# Reshaping a nanobody against a CoA-binding domain-containing protein

Start with a methionine. It sits on a helix of our target, a CoA-binding domain-containing protein, among isoleucines and a leucine, with a strand and a glutamate-bearing loop nearby. Our binder is a nanobody.

Here is the target: MSILVNKFSKIIVQGFTGKEGSFHSKKMISYGTPIIGGVTPGKGGKTHLGKPVFNTVEEAVKKLNANVSIIFVPPMFAYDAIIESIDSGIKIIVCITEGIPISDMLKIKNYINFKKK

And here is the starting nanobody: DVQLVESGGGLVQAGGSLGLSCAASGTVTSINIMGWYRQAPGKQREMVATSSSGGSTNYADSAKGRFTISRDNAKNTVYLQMNSLKPEDTAVYYCNYVSLVIRPKDFLYWGQGTQVTVSS

Modelled complex:
Amino acid sequence: MSILVNKFSKIIVQGFTGKEGSFHSKKMISYGTPIIGGVTPGKGGKTHLGKPVFNTVEEAVKKLNANVSIIFVPPMFAYDAIIESIDSGIKIIVCITEGIPISDMLKIKNYINFKKK
Amino acid sequence: DVQLVESGGGLVQAGGSLGLSCAASGTVTSINIMGWYRQAPGKQREMVATSSSGGSTNYADSAKGRFTISRDNAKNTVYLQMNSLKPEDTAVYYCNYVSLVIRPKDFLYWGQGTQVTVSS
Repeated sequence: MSILVNKFSKIIVQGFTGKEGSFHSKKMISYGTPIIGGVTPGKGGKTHLGKPVFNTVEEAVKKLNANVSIIFVPPMFAYDAIIESIDSGIKIIVCITEGIPISDMLKIKNYINFKKK
Repeated sequence: DVQLVESGGGLVQAGGSLGLSCAASGTVTSINIMGWYRQAPGKQREMVATSSSGGSTNYADSAKGRFTISRDNAKNTVYLQMNSLKPEDTAVYYCNYVSLVIRPKDFLYWGQGTQVTVSS
């Protein structure tokens, strides 16, 4: 993966405590990627990989000033995860999830365009 | 912005083969999905095949066994080899590019389309 974010990014992981989120976050942290927390609904207040876990992206943005979200949720939940990040003011969303339907991506494009007005 | 340059369409007899190519340029990202969609007259645009930068591929049932998608990540180019073509494969074929680095700018692009016509 080429460098998509820099050392000044404030990165959270959606799907942080899942198997994919844990595996990839551990690698990213060891590489020096500035992961500052994560989001797993229902596990807010816990610590994972030495980082705080929140129930929502909005909480992570308010508490940590997160500006980048990396998404490791399953494809059936990716649409909602991306919308949550957009609504919370996340500036860059890196969606690692494979298998997201093109119809969901088109809906996201339309949503972003609506929010610009 | 991402620009998509498609090539390879045309007229072919049933049972024949065509290769399509689509090169992406401009503000491309290293994490993306490229693919081919098609639209026959009076029908909705449908997926034919997709290829992620990470190596995953997906095919519509109608394409399996006859069509092969491949890509060259260094050139940001996706290819569709179409074999054993049938008249029902007649459609405008569109290249699609989706950046998985989603920003306030556009992240989803379509080519202008290339006509594929399969005569009986």

All the structures and binding changes we discuss are computed predictions, not laboratory observations. Numbering runs sequentially along each chain, without an antibody numbering scheme.

That methionine is the target's Met105, and at the outset the binder's CDR3 touches it through Val98, Phe107 and Leu108. CDR3 also makes backbone hydrogen bonds with the target's strand at Ile93 and Cys95, while CDR2 reaches the target's Glu98. Every mutation is in the binder, and each variant is built on and compared with the best so far, the working design.

## Ser30 to Thr and Pro104 to Glu

When we model Ser30 to Thr with Pro104 to Glu, the complex is about as stable as before. In CDR1, Ser30 only grazes the target, and threonine finds no lasting contact. In CDR3, glutamate loses the proline's backbone hydrogen bond to the target's Lys116 and merely brushes its Ile112, so that bond seems dispensable. We keep the starting design.

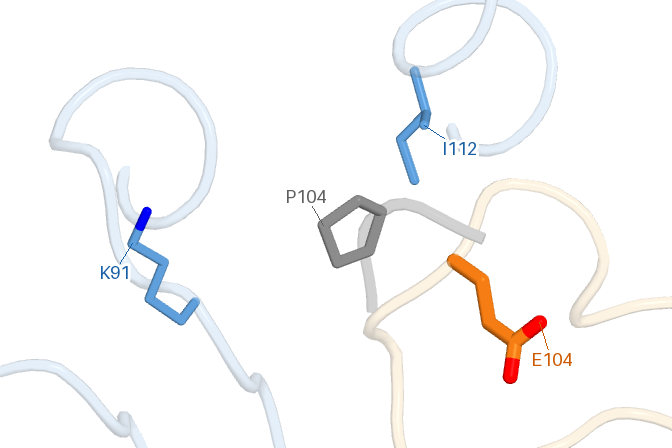
Pro104 to Glu beside the target's Lys91 and Ile112, with the old side chain gray, the new one orange and target residues blue. In every panel, a dashed line is a polar contact in that particular model; the discussion ignores those that don't recur across predictions.

## Asp106 to Tyr

Next to the working design, the Asp106 to Tyr variant is predicted to bind far worse. This CDR3 aspartate only skims the target's Lys109, yet with tyrosine the binder cannot be placed reliably. The aspartate may supply a helpful charge or shape the loop, but so faint a contact cannot tell us. It stays.

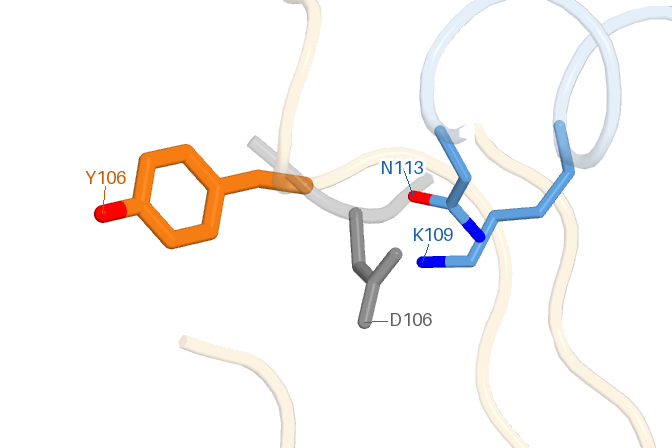
Asp106 to Tyr, with the target's Lys109 and Asn113.

## Gly54 to Arg and Pro104 to Leu

Let's talk about Gly54 to Arg with Pro104 to Leu. The pair helps predicted binding. Arg54, in CDR2, makes only glancing contact with the target's Ile96 and Glu98. Leu104 gives up the bond to the target's Lys116 and settles against its Ile86. That hydrophobic match is a plausible source of the gain, though the mutations are not separated. Both enter the working design.

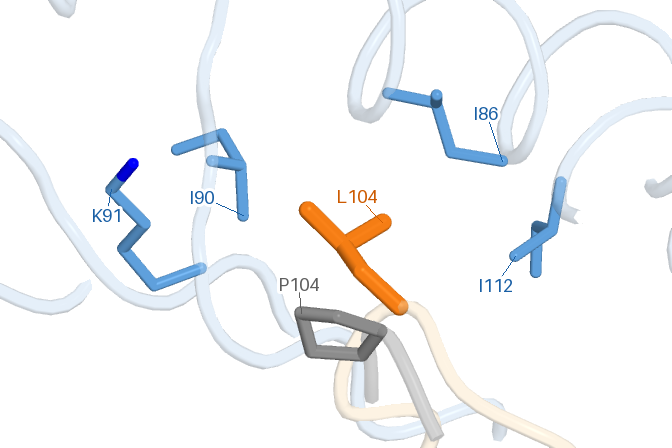
Pro104 to Leu, with the target's Ile86, Ile90, Lys91 and Ile112.

## Arg54 to Met and Leu108 to Met

Per the model, Arg54 to Met with Leu108 to Met probably impairs recognition severely. Met54 rests against the target's Ile96, and Met108 retains the leucine's contacts with the target's Ile102, Met105, Leu106 and Lys109. The contacts do not explain the loss; the missing charge or methionine's flexibility might. We take neither.

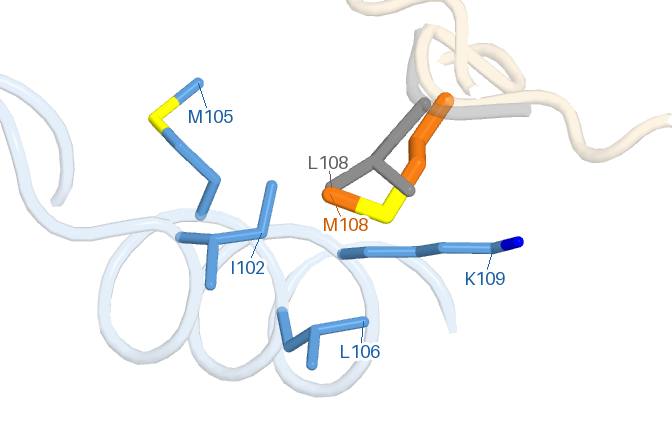
Leu108 to Met, with the target's Ile102, Met105, Leu106 and Lys109.

## Ser56 to Tyr and Asn96 to Lys

In the variant with Ser56 to Tyr and Asn96 to Lys, predicted recognition is much poorer. Ser56, in CDR2, hydrogen-bonds to the target's Glu98, and the bulky tyrosine loses that bond. At the base of CDR3, position 96 hardly reaches the target's Ile102 with either side chain, while the binder's framework Tyr37 loses contact with it. The broken bond may matter, but so may the added charge. Both are dropped.

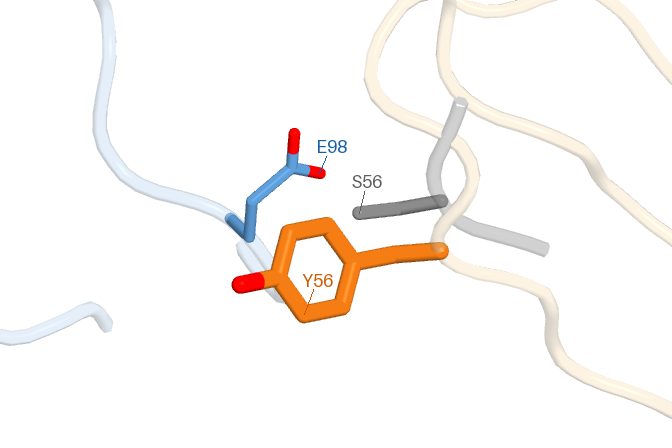
Ser56 to Tyr, with the target's Glu98.

## Ser52 to Tyr and Leu108 to Ile

Carrying Ser52 to Tyr and Leu108 to Ile, the nanobody is predicted to be a stronger binder. In CDR2, Tyr52 trades serine's hydrogen bond to the target's Glu98 for one to the backbone of its Ile100, and lies across Glu98 and Gly99. The binder's Ile108 loses the backbone bond to the target's Lys109 but still touches Met105, Leu106 and Lys109. The target's Ile102 exchanges its contact with position 108 for the binder's Ile33 and Thr50. The gain may come from this wider resettling, and we carry both mutations forward.

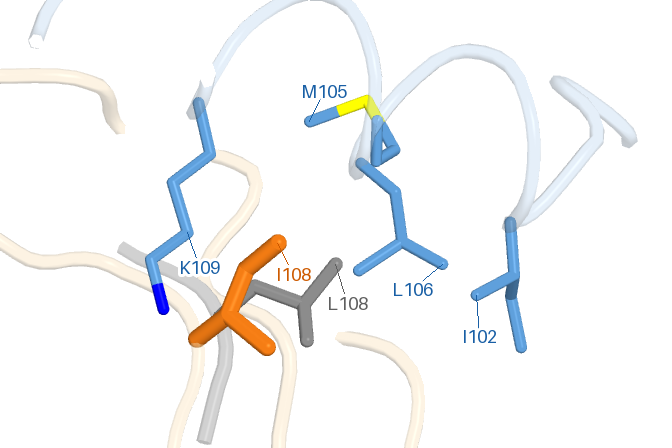
Leu108 to Ile, with the target's Ile102, Met105, Leu106 and Lys109.

## Val98 to Ile

When Val98 to Ile is modeled, the complex is stabilized. Valine at this CDR3 position touches the target's Met105; isoleucine, one carbon larger, reaches its Ile102 too. Some contacts shift elsewhere, but this is a single mutation, so the credit is its own. It likely fills a small hydrophobic gap, and it joins the working design.

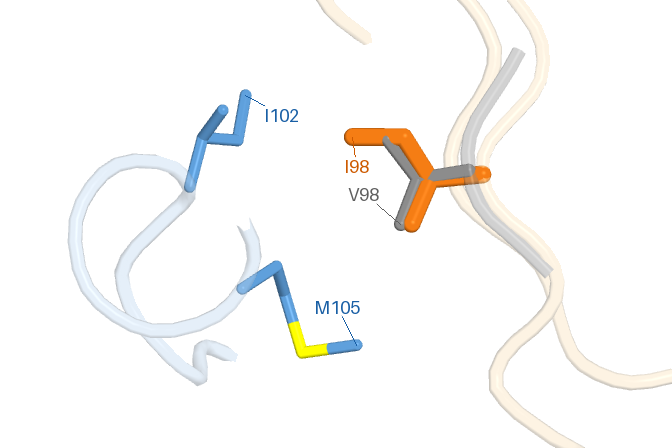
Val98 to Ile, with the target's Ile102 and Met105.

## Phe107 to Tyr

Against the working design, Phe107 to Tyr is expected to bind worse. The CDR3 phenylalanine lies along the target's helix, against Met105, Ile108, Lys109 and Ile112. Tyrosine adds hydrogen bonds to the backbone of the target's Met105 and Lys109, but loses Ile112. Apparently the new bonds do not repay the cost of a hydroxyl in this greasy spot. Phenylalanine stays.

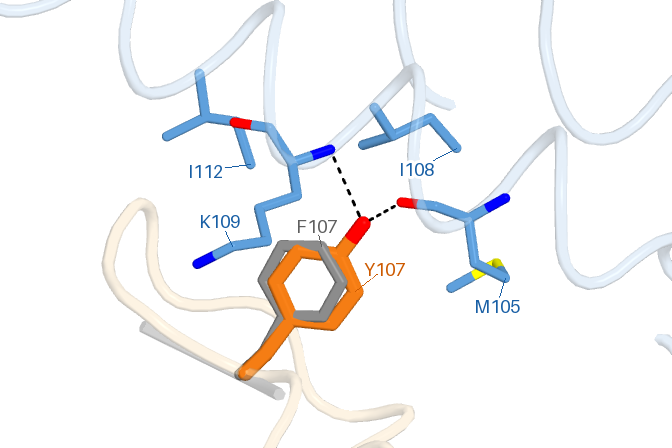
Phe107 to Tyr, with the target's Met105, Ile108, Lys109 and Ile112.

## Thr29 to Asp and Arg103 to Tyr

Now take Thr29 to Asp with Arg103 to Tyr. Together they hurt predicted binding. Position 29, in CDR1, has no stable contact either way. In CDR3, tyrosine leans on the target's Ile92 just as arginine does, while the binder's Ile102 loses the target's Met105. Perhaps the ring disturbs its neighbor, though that is only an inference. Neither is adopted.

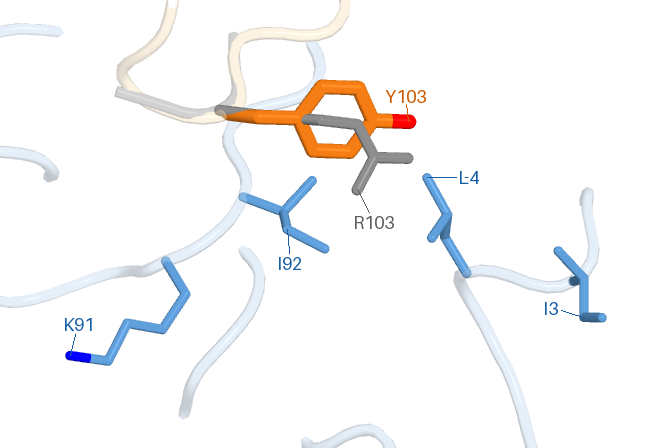
Arg103 to Tyr, with the target's Ile3, Leu4, Lys91 and Ile92.

## Arg103 to Pro and Leu104 to Tyr

The model suggests that Arg103 to Pro with Leu104 to Tyr greatly impairs recognition. Proline loses the target's Ile92 and just grazes its Lys91, while tyrosine holds neither of the leucine's partners, the target's Ile86 and Ile112. The whole binder shifts, loosening CDR1 and CDR2 contacts too. A constrained backbone, an oversized ring or both could be responsible. We discard the pair.

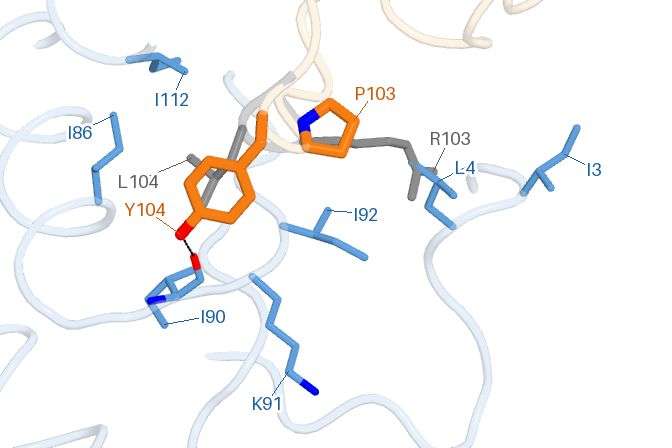
Arg103 to Pro and Leu104 to Tyr, with target residues including Ile86, Lys91, Ile92 and Ile112.

## Val101 to Ser and Arg103 to Phe

With Val101 to Ser and Arg103 to Phe, computed recognition is far poorer than in the working design. Val101, in CDR3, nestles against the target's Leu4 and Val94, and the small, polar serine scarcely reaches the strand. Phe103 keeps the target's Ile92 and picks up Leu4, but the binder's Ser56 loses the target's Glu98. The added ring does not seem to make up for these losses, and both mutations are left behind.

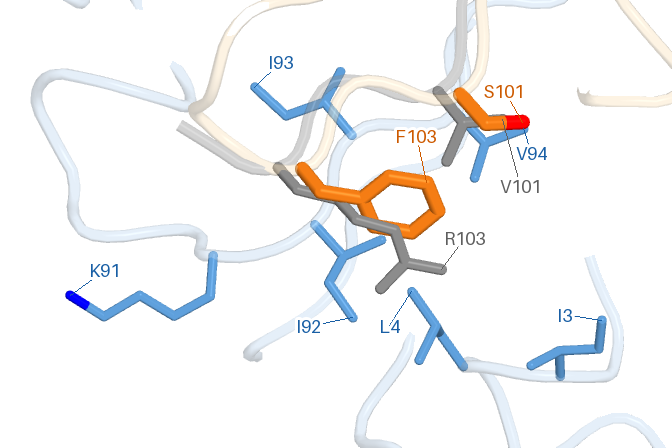
Val101 to Ser and Arg103 to Phe, with target residues including Leu4, Ile92, Ile93 and Val94.

## Thr50 to Asp and Leu100 to Asp

Carrying Thr50 to Asp and Leu100 to Asp, the nanobody is probably a much weaker binder. Asp50, in CDR2, still meets the target's Ile102. Asp100, in CDR3, preserves the backbone bond to the target's Cys95 but loses the leucine's side-chain contacts with Cys95 and Met105. Both put a charge against nonpolar surface, which is likely costly. We keep threonine and leucine.

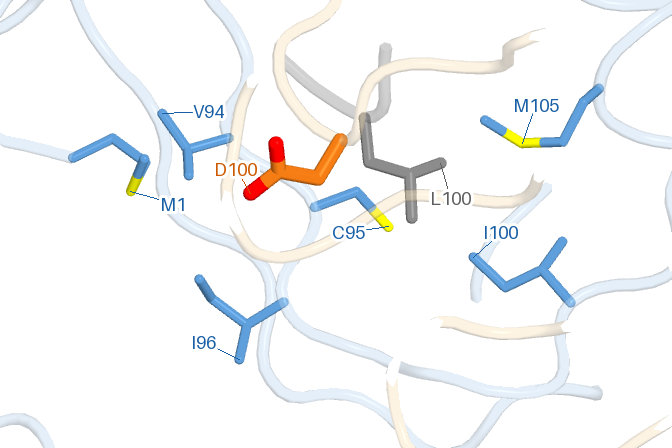
Leu100 to Asp, with target residues including Val94, Cys95, Ile100 and Met105.

## Thr50 to Ala and Tyr52 to Ala

When Thr50 to Ala and Tyr52 to Ala are modeled, the complex is strongly destabilized. Thr50 touches the target's Ile102, and Tyr52 covers its loop from Glu98 to Ile100; neither alanine maintains a contact. The binder's Ser56 also lets go of the target's Glu98. Trimming both side chains seems to leave CDR2 with too little grip, so we set this variant aside.

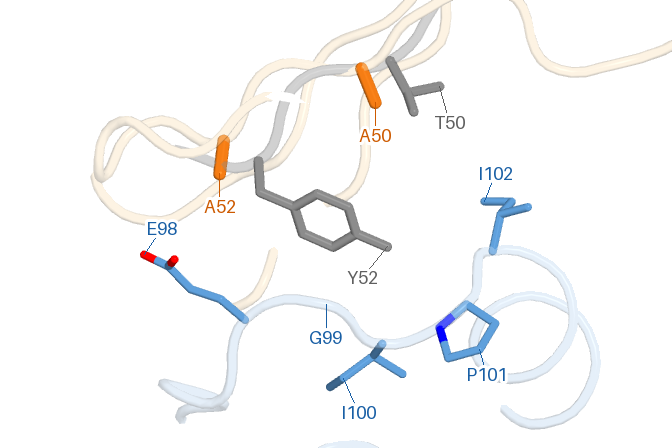
Thr50 to Ala and Tyr52 to Ala, with the target's loop and helix from Glu98 to Ile102.

## Gly55 to His and Leu100 to Val

Compared with the working design, Gly55 to His with Leu100 to Val is predicted to bind far worse. In CDR2, histidine loses the glycine's backbone bond to the target's Glu98, and neighboring Ser56 loses its hold there too. Valine keeps the backbone bond to the target's Cys95 but appears too short to fill the space by Cys95 and Met105. Either loss could account for the result, and we take neither mutation.

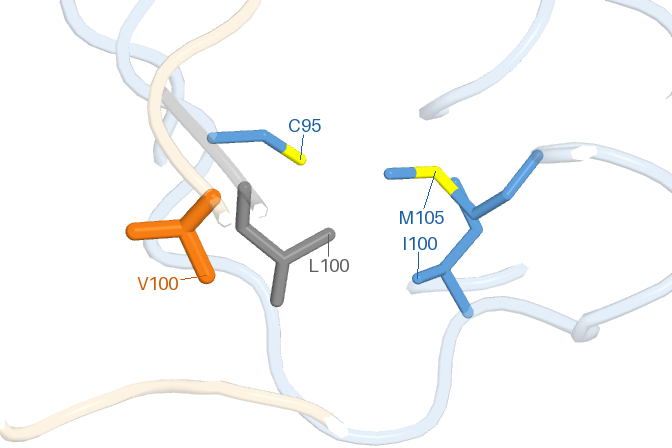
Leu100 to Val, with the target's Cys95, Ile100 and Met105.

## Tyr52 to Gly

Let's turn to Tyr52 to Gly. It leaves predicted binding about the same. The ring's contacts with the target's loop vanish, but the binder's Ile33 and Ser53 engage the target's Glu98, and its Tyr37 regains the target's Ile102. These seem to compensate, so the ring is not essential. That hints that Thr50 matters in the double alanine variant, although glycine may permit adjustments that alanine does not. With no gain, Tyr52 stays.

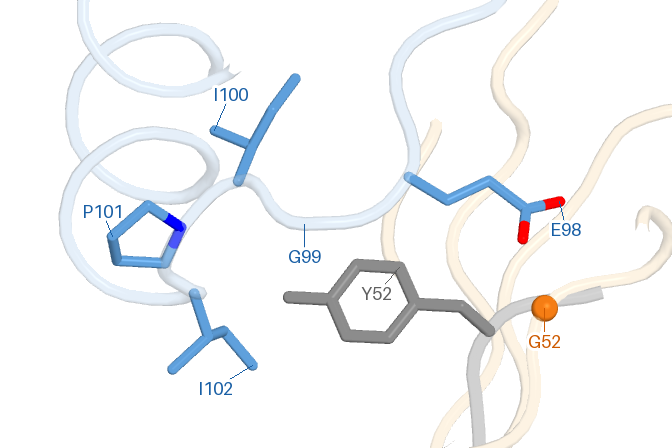
Tyr52 to Gly, with the target's Glu98, Gly99, Ile100, Pro101 and Ile102.

## Ser56 to Val and Leu104 to Phe

Per the model, Ser56 to Val with Leu104 to Phe probably impairs recognition. Valine still touches the target's Glu98 but loses the backbone hydrogen bond. Phenylalanine retains the target's Ile86 and Ile112, yet the binder's Val101 and Ile102 each lose a contact. The ring may nudge CDR3, or the lost bond may be the cost. The working design stands.

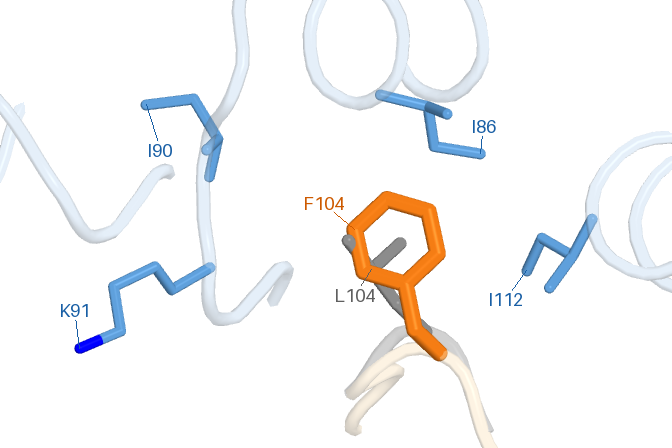
Leu104 to Phe, with the target's Ile86, Ile90, Lys91 and Ile112.

## Ile98 to Phe and Leu100 to Glu

In the variant with Ile98 to Phe and Leu100 to Glu, predicted recognition is much poorer. Phe98 still meets the target's Ile102 and Met105. Glu100 repeats what we see with aspartate and valine: the backbone bond to the target's Cys95 survives, but the side-chain contacts go. That recurrence points to the leucine, although it is never replaced alone and Phe98 could add crowding. Both are rejected.

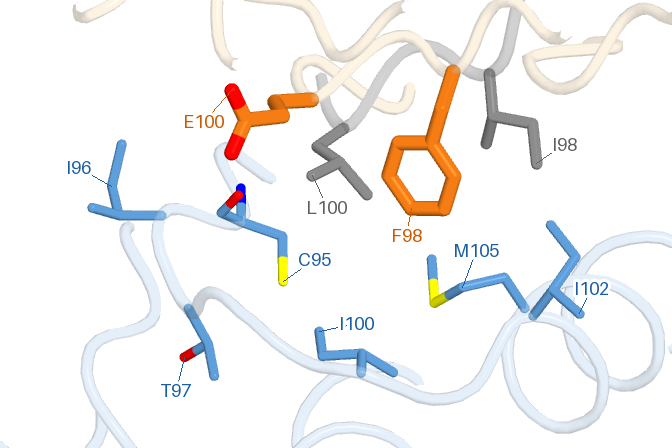
Ile98 to Phe and Leu100 to Glu, with target residues including Cys95, Ile102 and Met105.

## Ile31 to Val and Ser99 to Ile

With Ile31 to Val and Ser99 to Ile, the nanobody is probably a weaker binder. In CDR1, valine turns a faint touch into firm contact with the target's Ile96. In CDR3, Ser99 skims the target's Met105, whereas isoleucine finds no steady partner, and the binder's Ile102 loses Met105 as well. Extra bulk at 99 may unsettle the loop. We keep neither.

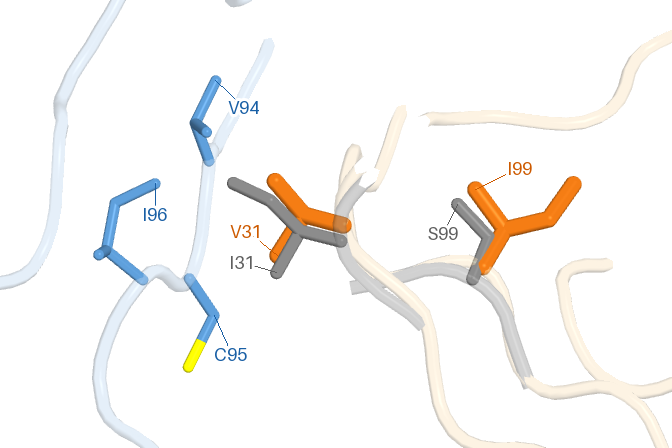
Ile31 to Val and Ser99 to Ile, with the target's Val94, Cys95 and Ile96.

## Thr29 to Asp and Ile31 to Leu

When Thr29 to Asp and Ile31 to Leu are modeled, the complex is stabilized. Asp29 again makes no lasting contact. Leu31 sits against the target's Ile96, which isoleucine only brushes, and the binder's Arg54 gains a hydrogen bond to that residue's backbone. Leucine is the likelier contributor, but valine also reaches Ile96 in a weaker variant, so that contact alone guarantees nothing. Both mutations are carried forward.

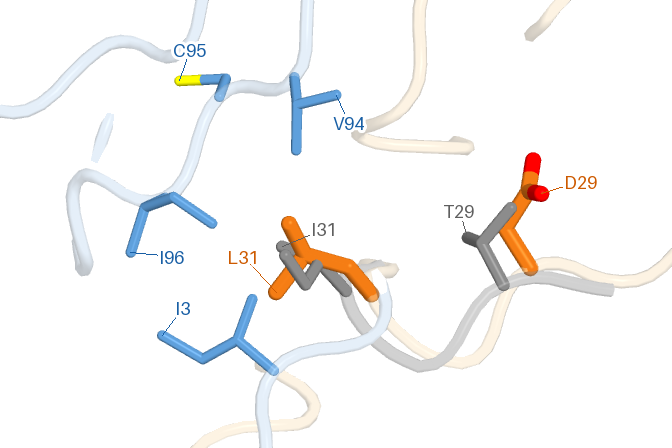
Thr29 to Asp and Ile31 to Leu, with the target's Ile3, Val94, Cys95 and Ile96.

## What this target asks of a binder

That variant is our best overall, with a confidently modeled interface and far better predicted binding than the start. It carries Thr29 to Asp, Ile31 to Leu, Ser52 to Tyr, Gly54 to Arg, Val98 to Ile, Pro104 to Leu and Leu108 to Ile.

Here is its sequence: DVQLVESGGGLVQAGGSLGLSCAASGTVDSLNIMGWYRQAPGKQREMVATSYSRGSTNYADSAKGRFTISRDNAKNTVYLQMNSLKPEDTAVYYCNYISLVIRLKDFIYWGQGTQVTVSS

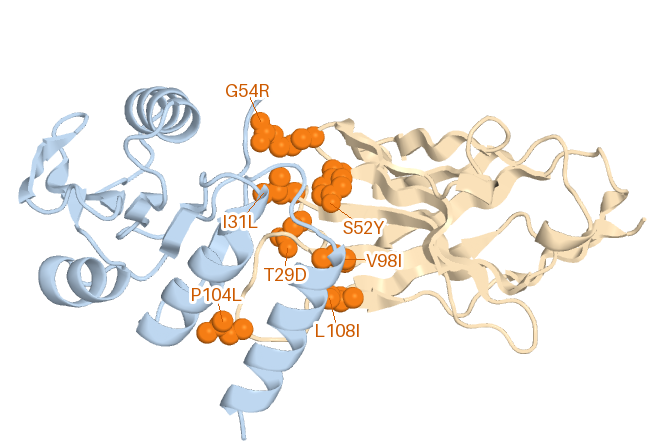
The final complex, with the target pale blue, the binder pale orange and side chains that differ from the start as orange spheres.

The predictions favor a CDR3 that pairs with the target's strand through the backbone of binder residues Leu100 and Ile102, and covers the surface around the target's Met105 with well-fitted hydrophobic side chains. In the binder, that means isoleucine at 98, 102 and 108, leucine at 100 and 104, valine at 101 and phenylalanine at 107. The preferences at 98 and 107 rest on single mutations; the others come from paired changes or contacts alone.

Around that core, the predictions favor the binder's Leu31 and Arg54 by the target's Ile96, Ile33 and Thr50 against its Ile102, and small residues, Gly55 and Ser56, beside its Glu98. Position 52 accepts tyrosine or glycine, and Asp106 and Arg103 are best left alone. They argue against charged or shorter side chains at 100, a polar one at 101, a hydroxyl on the ring at 107, and aromatic rings at 103, 104 or 106.